The starting design is an antibody Fv that has no well-defined placement on its target, bacterial 6-carboxy-5,6,7,8-tetrahydropterin synthase. All structures and binding effects described here come from computation, not experiment.

Target sequence: MSTRIFRLTVDDHIMIAHSLQSPFFGPAQGLHGATLSIHATFERAGLDEHGVVMDIGEATGLLDQALAPLRYANLDERPEFEGTYSTTEKVIEHIAETLTSQLPEGHGLRALEVEAEEHPRARAEVRVELV

Starting design: VH: QVQLKQSGPGLVQPSQSLSITCTVSGFSLTRYSIHWVRQSPGKGLEWLGVIKVTGRKKYNTPFTSRLSINKDNSKSQVFFKMNSLQSNDTAIYYCARLEKTSVALLYYWGQGTLVTVSA VL: DILLTQSPVILSVSPGERVSFSCRASQSVAILLHWYQQRTNGSPRLLIKYSTNLESGIPSRFSGSGSGTDFTLSINSVESEDIADYYCQQSMQSPLTFGAGTKLELK

Predicted complex (target, then binder):
Amino acid sequence: MSTRIFRLTVDDHIMIAHSLQSPFFGPAQGLHGATLSIHATFERAGLDEHGVVMDIGEATGLLDQALAPLRYANLDERPEFEGTYSTTEKVIEHIAETLTSQLPEGHGLRALEVEAEEHPRARAEVRVELV
Amino acid sequence: QVQLKQSGPGLVQPSQSLSITCTVSGFSLTRYSIHWVRQSPGKGLEWLGVIKVTGRKKYNTPFTSRLSINKDNSKSQVFFKMNSLQSNDTAIYYCARLEKTSVALLYYWGQGTLVTVSA
Amino acid sequence: DILLTQSPVILSVSPGERVSFSCRASQSVAILLHWYQQRTNGSPRLLIKYSTNLESGIPSRFSGSGSGTDFTLSINSVESEDIADYYCQQSMQSPLTFGAGTKLELK
């Protein structure tokens, strides 16, 4: 009998300012604003005793808490991005680390994914294996 | 192994300058910023400022007029200077580094430099 | 600046007792509240990050809780090595700020 994999995704967004100070990034070397659409996906093998992956309110709250320090922030001034370029990939890596650290004890999840879209034609994603 | 080792004066007379050198090993100053924190009986732990990997500085507002942080990447040294010391500047001064670039937590601390400003 | 208020100033307990340390922020810091231990003549040592996450190598008798403005550090059975000062610190906004500390002592 195969195990079904269930996924719950919750969405939010952040507005940031940042600069990517390398010739590689061209115009993005200057300080500029960006809106990132953020999708957090929680993945579970099977369902819990209530027939869900996890409580949607809890999932939404965890994402809101993880995004709080980034809302309307200049990432050039945030310690979380010192010594690196605050690329979309680095931002979602940070969000994923925060979400992973805040998962409740006994959550039963096998993976967590964070996806961000800055432009309609491109998105980045990070996956964290929890088992 | 990440280490931050501090040197500098123990006793300073009023109105004089404080200079502390933080020598780092196990990582590069081109990849990590160095933060400065002091601990005093009157105000406890206070964040003083940071020198970023690019050499840019950010100082806590009360200290902007008398604090100067510089570094030499090739020597793995950060230089902390504070002018016009008074008795309430008596404190242990620390240099510190974040745990890693994606985590905003002061994890690696120097041993501290006790600075006493004589009356 | 975000003010962190720790209470009480001093905790006096017997070994094996449960203790709790309080930290209240002047505005929401979400989960960006961290706890440090400082033993006599030592540098601050990170215990708990992001309100609840025990740092690697820290004994499981330590735990943290809270979000927003009210935070608690707990030791479920105090040991003599736990005698130290305990500080909360927020990283929600610059400047980073610390609480004034709570001293843990044995009776």
């Amino acid at each position: 009998m195969s195990t079904r994999i269930f996924r719950l995704t919750v969405d939010d967004h952040i507005m940031i300012a940042h600069s990517l100070q390398s010739p590689f990034f061209g115009p993005a070397q200057g300080l500029h604003g960006a809106t990132l659409s953020i999708h957090a996906t929680f993945e579970r093998a099977g369902l819990d005793e209530h027939g869900v992956v996890m409580d949607i309110g809890e999932a939404t709250g965890l994402l809101d808490q993880a995004l709080a320090p980034l809302r309307y922030a200049n990432l050039d001034e945030r310690p979380e991005f010192e010594g690196t370029y605050s690329t979309t990939e680095k931002v979602i890596e940070h969000i994923a680390e925060t979400l992973t650290s805040q998962l409740p004890e006994g959550h039963g999840l096998r993976a967590l994914e964070v996806e961000a879209e800055e432009h309609p034609r491109a998105r980045a994603e990070v996956r964290v294996e929890l088992v | 192994q990440v280490q931050l080792k501090q040197s500098g004066p123990g006793l300073v007379q009023p109105s004089q300058s404080l200079s502390i050198t933080c020598t780092v090993s196990g990582f590069s100053l081109t990849r990590y910023s160095i933060h400065w924190v002091r601990q005093s009986p009157g105000k406890g732990l206070e964040w003083l400022g940071v020198i970023k990997v690019t050499g840019r500085k950010k100082y806590n507002t009360p200290f902007t007029s008398r604090l100067s942080i510089n570094k030499d990447n090739s020597k793995s040294q950060v230089f902390f200077k504070m002018n016009s010391l008074q008795s309430n500047d008596t404190a242990i001064y620390y240099c510190a580094r974040l745990e890693k670039t994606s985590v905003a937590l002061l994890y690696y601390w120097g041993q501290g430099t006790l600075v006493t400003v004589s009356a | 600046d975000i003010l962190l208020t720790q209470s009480p100033v001093i905790l006096s307990v017997s070994p094996g007792e449960r203790v709790s340390f309080s930290c209240r922020a002047s505005q929401s810091v979400a989960i960006l509240l961290h706890w440090y231990q400082q033993r006599t003549n030592g540098s601050p040592r990170l215990l708990i990050k992001y309100s609840t996450n025990l740092e690697s190598g820290i004994p499981s008798r330590f735990s943290g809780s809270g979000s927003g403005t009210d935070f608690t550090l707990s030791i479920n059975s105090v040991e003599s090595e736990d005698i130290a000062d305990y500080y909360c610190q927020q990283s929600m906004q610059s400047p980073l700020t610390f609480g004034a500390g709570t001293k843990l002592e044995l009776k």

Binder residues carry H: (heavy chain) or L: (light chain), and unprefixed residues belong to the target. Numbering runs sequentially along each chain. Each round modifies the baseline, the best design so far.

## Round 1: L:Leu32

Relative to the baseline, L:p.Leu32Tyr is predicted to strengthen the association greatly. The Fv now has a defined pose, with this CDR-L1 tyrosine resting on Pro69 and hydrogen bonding to the backbone of Gln65 and Ala66. A ring with a polar tip probably anchors on this helix as leucine cannot. The variant becomes the baseline.

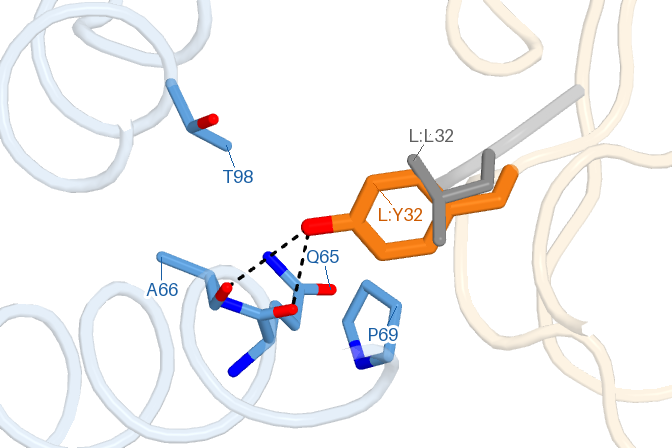
L:p.Leu32Tyr near Gln65, Ala66, Pro69 and Thr98, with the old side chain gray, the new one orange and target residues blue. In every panel, a dashed line is a polar contact in that particular model; some don't hold up in repeat predictions, and the text doesn't count them.

## Round 2: L:Ser91

The L:p.Ser91Asp variant is modelled as about as good a binder as the baseline, and is not kept. Either CDR-L3 residue hydrogen bonds to Arg78 through its own backbone, which may explain why the side chain matters little.

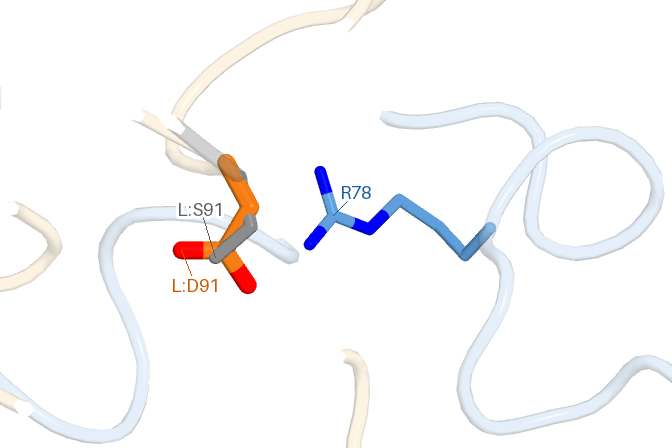
L:p.Ser91Asp beside Arg78.

## Round 3: H:Ser102 and H:Ala104

Status of H:p.Ser102His with H:p.Ala104Tyr: predicted affinity sharply diminished, and both are dropped. In CDR-H3, histidine only grazes the target where serine hydrogen bonded to His94 and Glu97. Tyrosine adds Arg78 to alanine's contacts with Pro79 and Glu80, but H:Ser33 and H:His35 lose their hold on Glu82, as H:Arg56 does its bond to Gln21. The added bulk may displace the heavy chain, though neither substitution can be singled out.

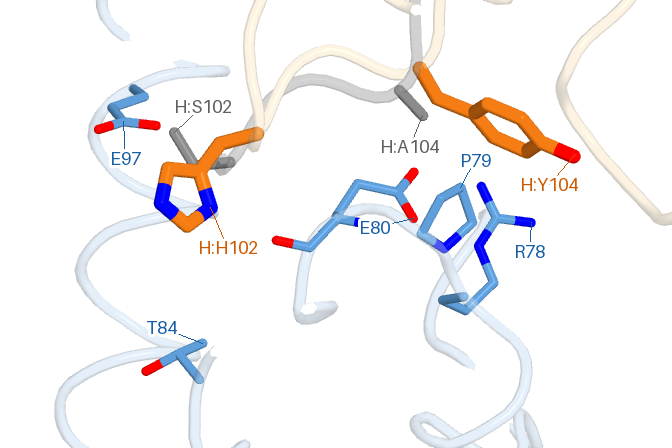
H:p.Ser102His and H:p.Ala104Tyr with Arg78, Pro79, Glu80 and Glu97.

## Round 4: H:Ser102

Relative to the baseline, H:p.Ser102Thr leaves the computed association essentially unchanged, and serine stays. Threonine preserves both the backbone bond to His94 and the hydrogen bond to Glu97, suggesting that either small hydroxyl side chain serves.

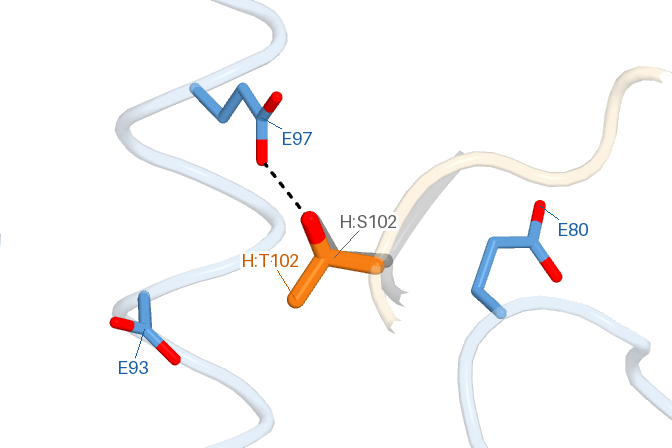
H:p.Ser102Thr near Glu80, Glu93 and Glu97.

## Round 5: H:Val50

The H:p.Val50Tyr variant is predicted to be a worse binder than the baseline, and is set aside. Valine in CDR-H2 hardly reaches Glu82, whereas tyrosine lies against it, and L:Tyr50 gains contact with Ser101. These added contacts do not explain the decline.

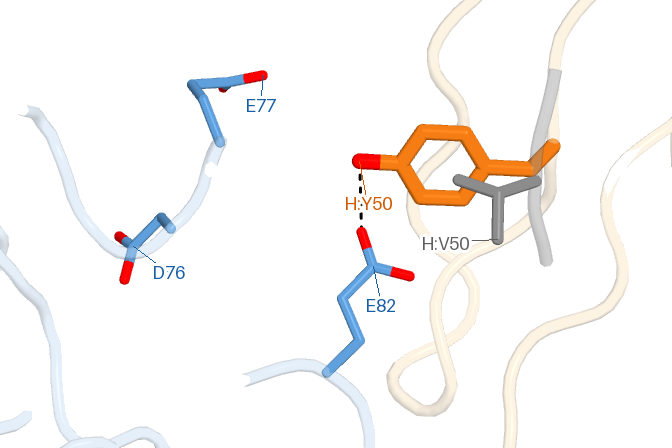
H:p.Val50Tyr near Asp76, Glu77 and Glu82.

## Round 6: L:Leu96

Status of L:p.Leu96Ser: predicted affinity about retained, with no change of baseline. Neither residue at this CDR-L3 position touches the target consistently. The backbone bond from H:Ser102 to His94 disappears at no evident cost, so it may be dispensable.

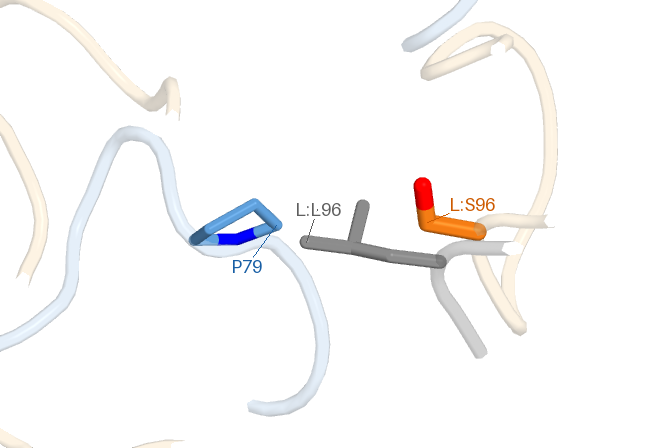
L:p.Leu96Ser with Pro79.

## Round 7: H:Ala104

Relative to the baseline, H:p.Ala104Val is expected to weaken the association, and is discarded. Valine meets Pro79 and Glu80 just as alanine does, but H:Arg56 no longer rests against Gln21 and H:Ser102 loses its backbone bond to His94. The space here may be too tight for a branched side chain.

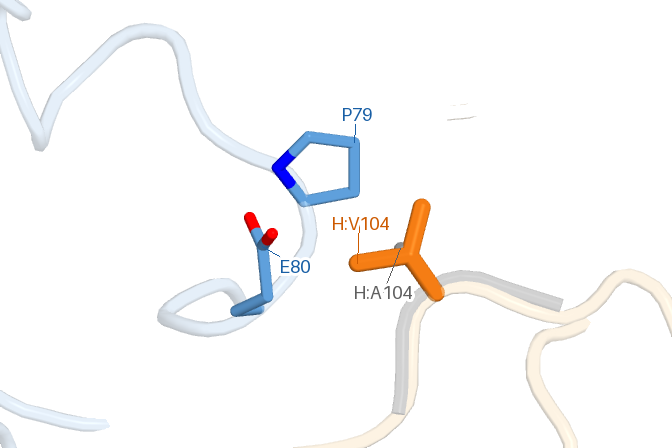
H:p.Ala104Val against Pro79 and Glu80.

## Round 8: H:Lys58

The H:p.Lys58Arg variant is modelled as a better binder and becomes the baseline. Lysine in CDR-H2 forms a salt bridge with Glu77. Arginine instead lies along Glu77, hydrogen bonds to its backbone and pairs with Glu82, while H:Lys52 gains contact with Glu82. The broad guanidinium group plausibly engages more of this acidic patch than a single amine can.

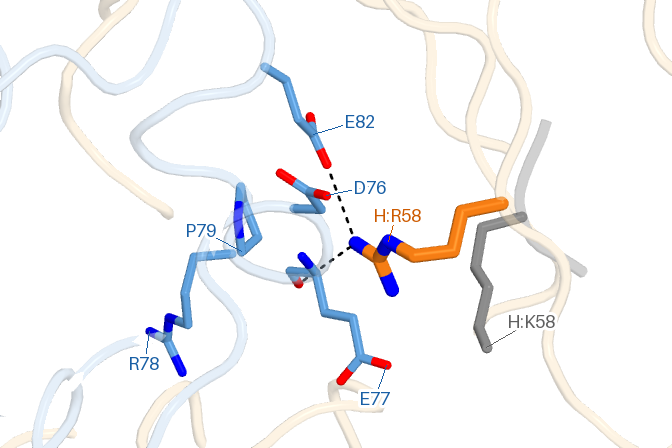
H:p.Lys58Arg with Asp76, Glu77, Arg78, Pro79 and Glu82.

## Round 9: H:Val53 and L:Ser94

Status of H:p.Val53Arg with L:p.Ser94Asn: computed affinity diminished, and neither is kept. Arginine retains valine's contact with Gly83 and adds Thr84 and a bond to the Glu82 backbone. Asparagine bonds to the Glu77 backbone as serine did. H:Thr101 reaches Gly83, but H:Lys52 loses Glu82 and H:Ser102 loses its His94 bond. The cost cannot be assigned to either substitution.

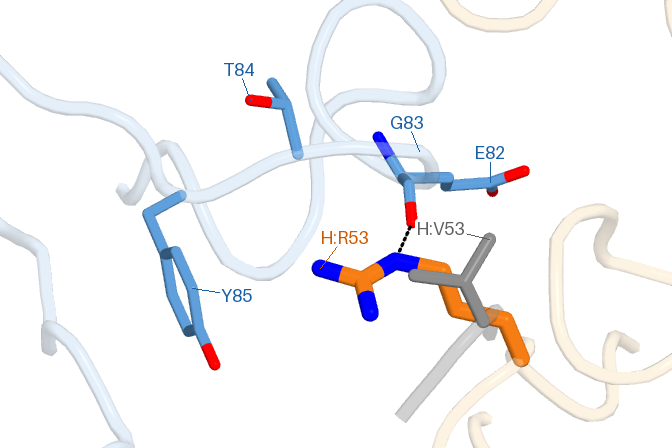
H:p.Val53Arg near Glu82, Gly83, Thr84 and Tyr85.

## Round 10: L:Ala30 and L:Thr52

Relative to the baseline, L:p.Ala30Tyr with L:p.Thr52Lys is predicted to strengthen the association, and both are carried forward. Tyrosine in CDR-L1 covers Gln65 and Ala68, where alanine made no lasting contact. Position 52 in CDR-L2 has no consistent contact before or after. Wider coverage of the helix is a plausible explanation, but neither substitution is tested alone.

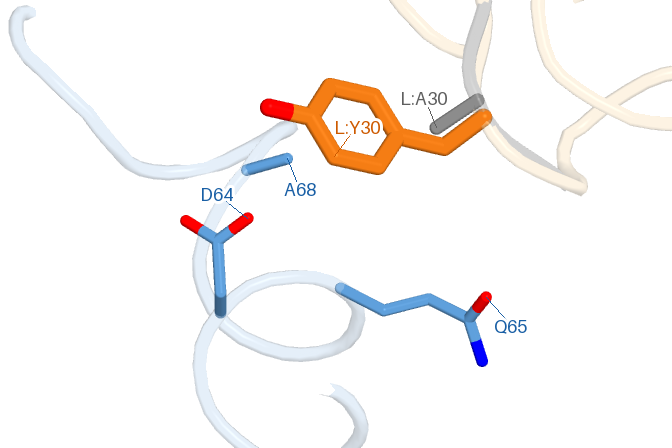
L:p.Ala30Tyr near Asp64, Gln65 and Ala68.

## Round 11: H:Ser102 and L:Met92

The variant combining H:p.Ser102Pro and L:p.Met92Leu is expected to be a worse binder than the baseline, and is dropped. Leucine keeps methionine's contacts with Ala68 and Pro69 and its backbone bond to Arg78. Proline only brushes Glu80 and Glu97, giving up serine's hydrogen bond. Also lost are the H:Lys100 salt bridge to Glu97 and the packing of H:Ser33 with Glu82 and H:His35 with Pro79. This points toward proline without isolating it.

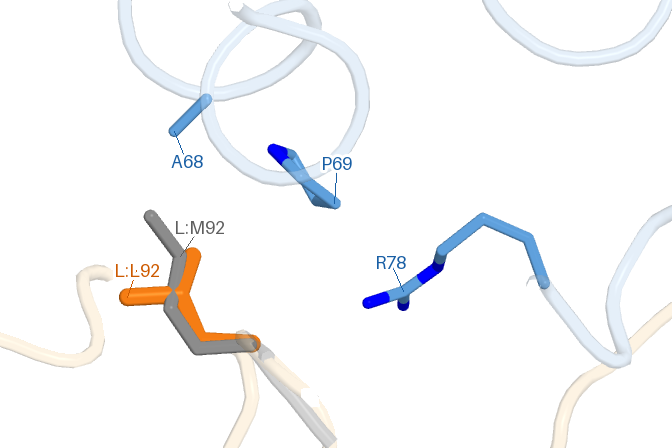
L:p.Met92Leu with Ala68, Pro69 and Arg78.

## Round 12: L:Ile31 and L:Met92

Status of L:p.Ile31Asn with L:p.Met92Leu: modelled affinity diminished, so the baseline stands. Asparagine trades isoleucine's packing against Gln65 and Gln102 for a hydrogen bond to Ser101. Leucine holds the backbone bond to Arg78 but leaves Ala68 and Pro69. The Fv shifts, and the heavy chain picks up Tyr85, Lys90 and Glu93 while H:Ser33 releases Glu82 and H:His35 releases Pro79. Nonpolar packing by the light chain may help fix the pose, though the two effects are not separated.

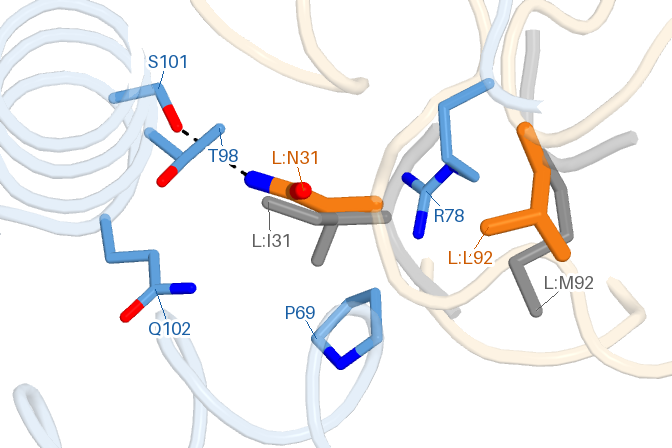
L:p.Ile31Asn and L:p.Met92Leu near Pro69, Arg78, Ser101 and Gln102, with the old binder laid onto the new pose.

## Round 13: H:Ser102

Relative to the baseline, H:p.Ser102Pro alone weakens the predicted association, and is not kept. Proline sits against His94 and Glu97 but has no donor to replace serine's bond to Glu97. The H:Lys100 salt bridge and the H:His35 contact with Pro79 vanish again. Since threonine is tolerated, the hydroxyl probably matters, and proline may also constrain the loop.

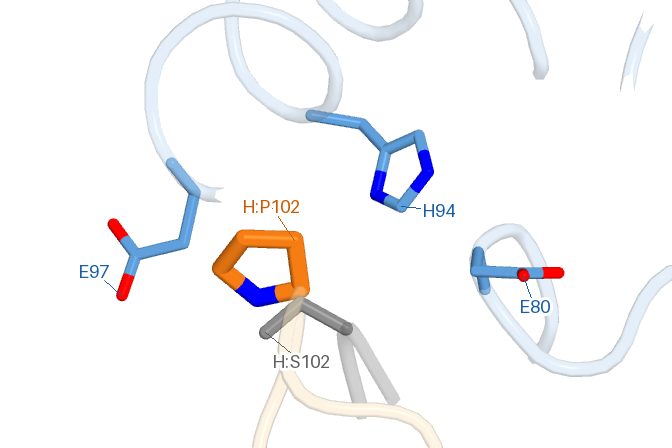
H:p.Ser102Pro near Glu80, His94 and Glu97.

## Round 14: H:Lys52 and L:Ser94

The variant with H:p.Lys52Phe and L:p.Ser94Lys is modelled as a far worse binder than the baseline, and is discarded. Phenylalanine lies against Glu77, abandoning lysine's bond to the Asp76 backbone and its contact with Glu82. L:Lys94 forms a salt bridge with Glu77, which serine only skimmed. H:Arg56 also pairs with Glu77 and loses its Gln21 bond. H:Ser33 gains a backbone bond to Glu82, but H:His35 leaves Pro79 and H:Val53 leaves Gly83. The new charge pairs apparently cannot offset this rearrangement, whichever substitution drives it.

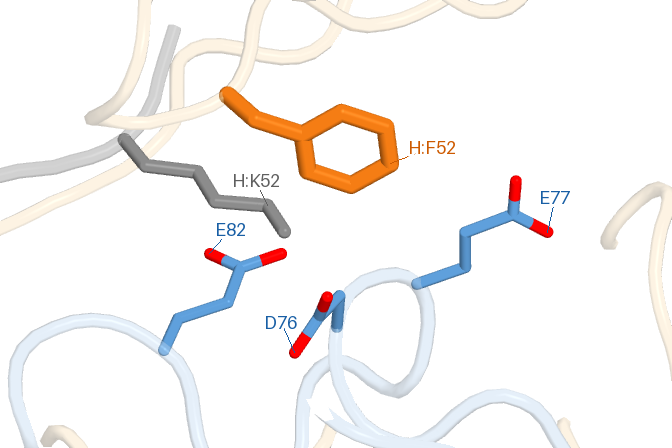
H:p.Lys52Phe near Asp76, Glu77 and Glu82.

## Round 15: H:Ala104

Status of H:p.Ala104Asp: predicted affinity greatly diminished, and alanine stays. Aspartate still touches Pro79 and Glu80 but puts a negative charge beside the latter. H:His35 loses Pro79, and H:Lys100 loses its salt bridge to Glu97. Repulsion probably compounds the crowding suggested by valine.

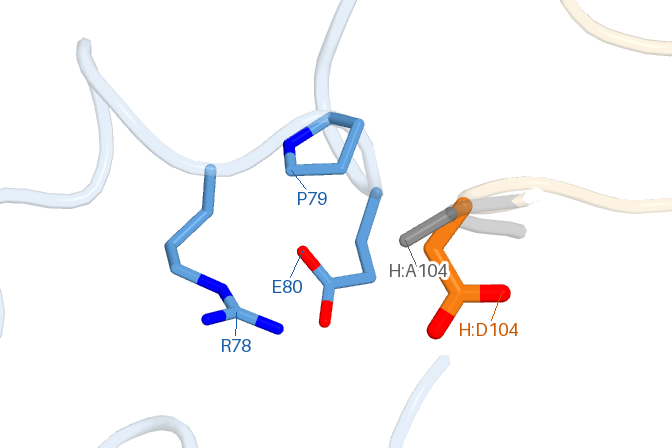
H:p.Ala104Asp with Arg78, Pro79 and Glu80.

## Round 16: H:Leu98

Relative to the baseline, H:p.Leu98Trp is computed to weaken the association greatly, and is dropped. Tryptophan in CDR-H3 keeps leucine's contact with Pro79 and adds packing and a hydrogen bond to Glu82. However, H:Ser33 stops resting against Glu82, H:His35 leaves Pro79, and the H:Lys100 salt bridge breaks. The large indole seems to displace its neighbours.

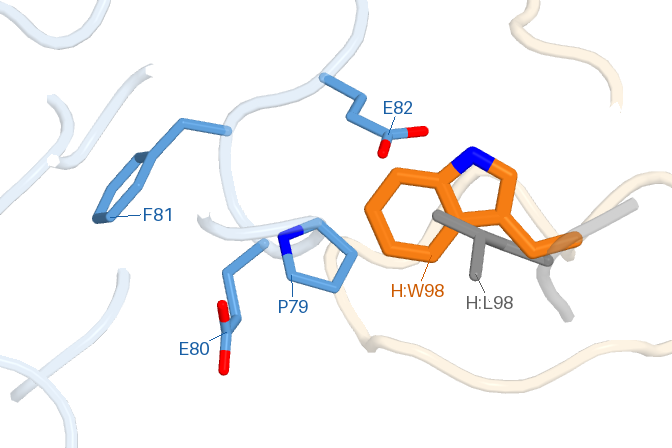
H:p.Leu98Trp with Pro79, Glu80, Phe81 and Glu82.

## The resulting design

The best design overall comes from round 10 and carries L:p.Leu32Tyr, H:p.Lys58Arg, L:p.Ala30Tyr and L:p.Thr52Lys. It is predicted to bind far better than the start, with a confidently modelled interface.

Final design: VH: QVQLKQSGPGLVQPSQSLSITCTVSGFSLTRYSIHWVRQSPGKGLEWLGVIKVTGRKRYNTPFTSRLSINKDNSKSQVFFKMNSLQSNDTAIYYCARLEKTSVALLYYWGQGTLVTVSA VL: DILLTQSPVILSVSPGERVSFSCRASQSVYIYLHWYQQRTNGSPRLLIKYSKNLESGIPSRFSGSGSGTDFTLSINSVESEDIADYYCQQSMQSPLTFGAGTKLELK

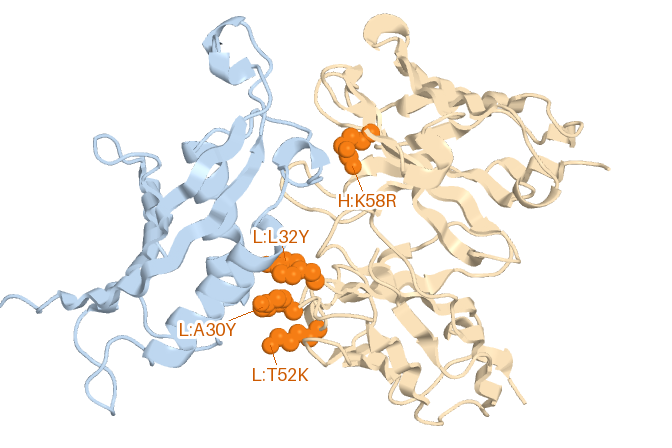
The whole final complex, with the target pale blue, the binder pale orange and side chains that differ from the start as orange spheres.

## What the target favors

On the helix spanning Gln65 to Pro69, the predictions favor broad packing. L:Tyr32 is the clearest anchor, offering a ring to Pro69 and a hydroxyl to the target backbone. L:Tyr30, L:Ile31 and L:Met92 extend the surface, though their individual contributions are not isolated. L:Ser91 and L:Met92 hold Arg78 through their backbones.

Along the acidic stretch from Asp76 to Glu82, the models favor basic residues and hydrogen bond donors: H:Lys52, H:Arg58, H:Ser33 and H:His35. Arginine is preferred to lysine at H:58, although in the final model it only rests against Glu77. H:Val53 and H:Arg56 add contacts with Gly83 and Gln21. Pro79 and Glu80 suit the modest nonpolar side chains of H:Leu98 and H:Ala104, while Glu97 is served by the charge of H:Lys100 and a small hydroxyl residue at H:102.

The predictions disfavor large aromatics at H:50 and H:98, proline at H:102, and added bulk or especially negative charge at H:104. Extra contacts at one position repeatedly accompany weaker predicted binding when the established contacts around Pro79, Glu82 and Glu97 are lost.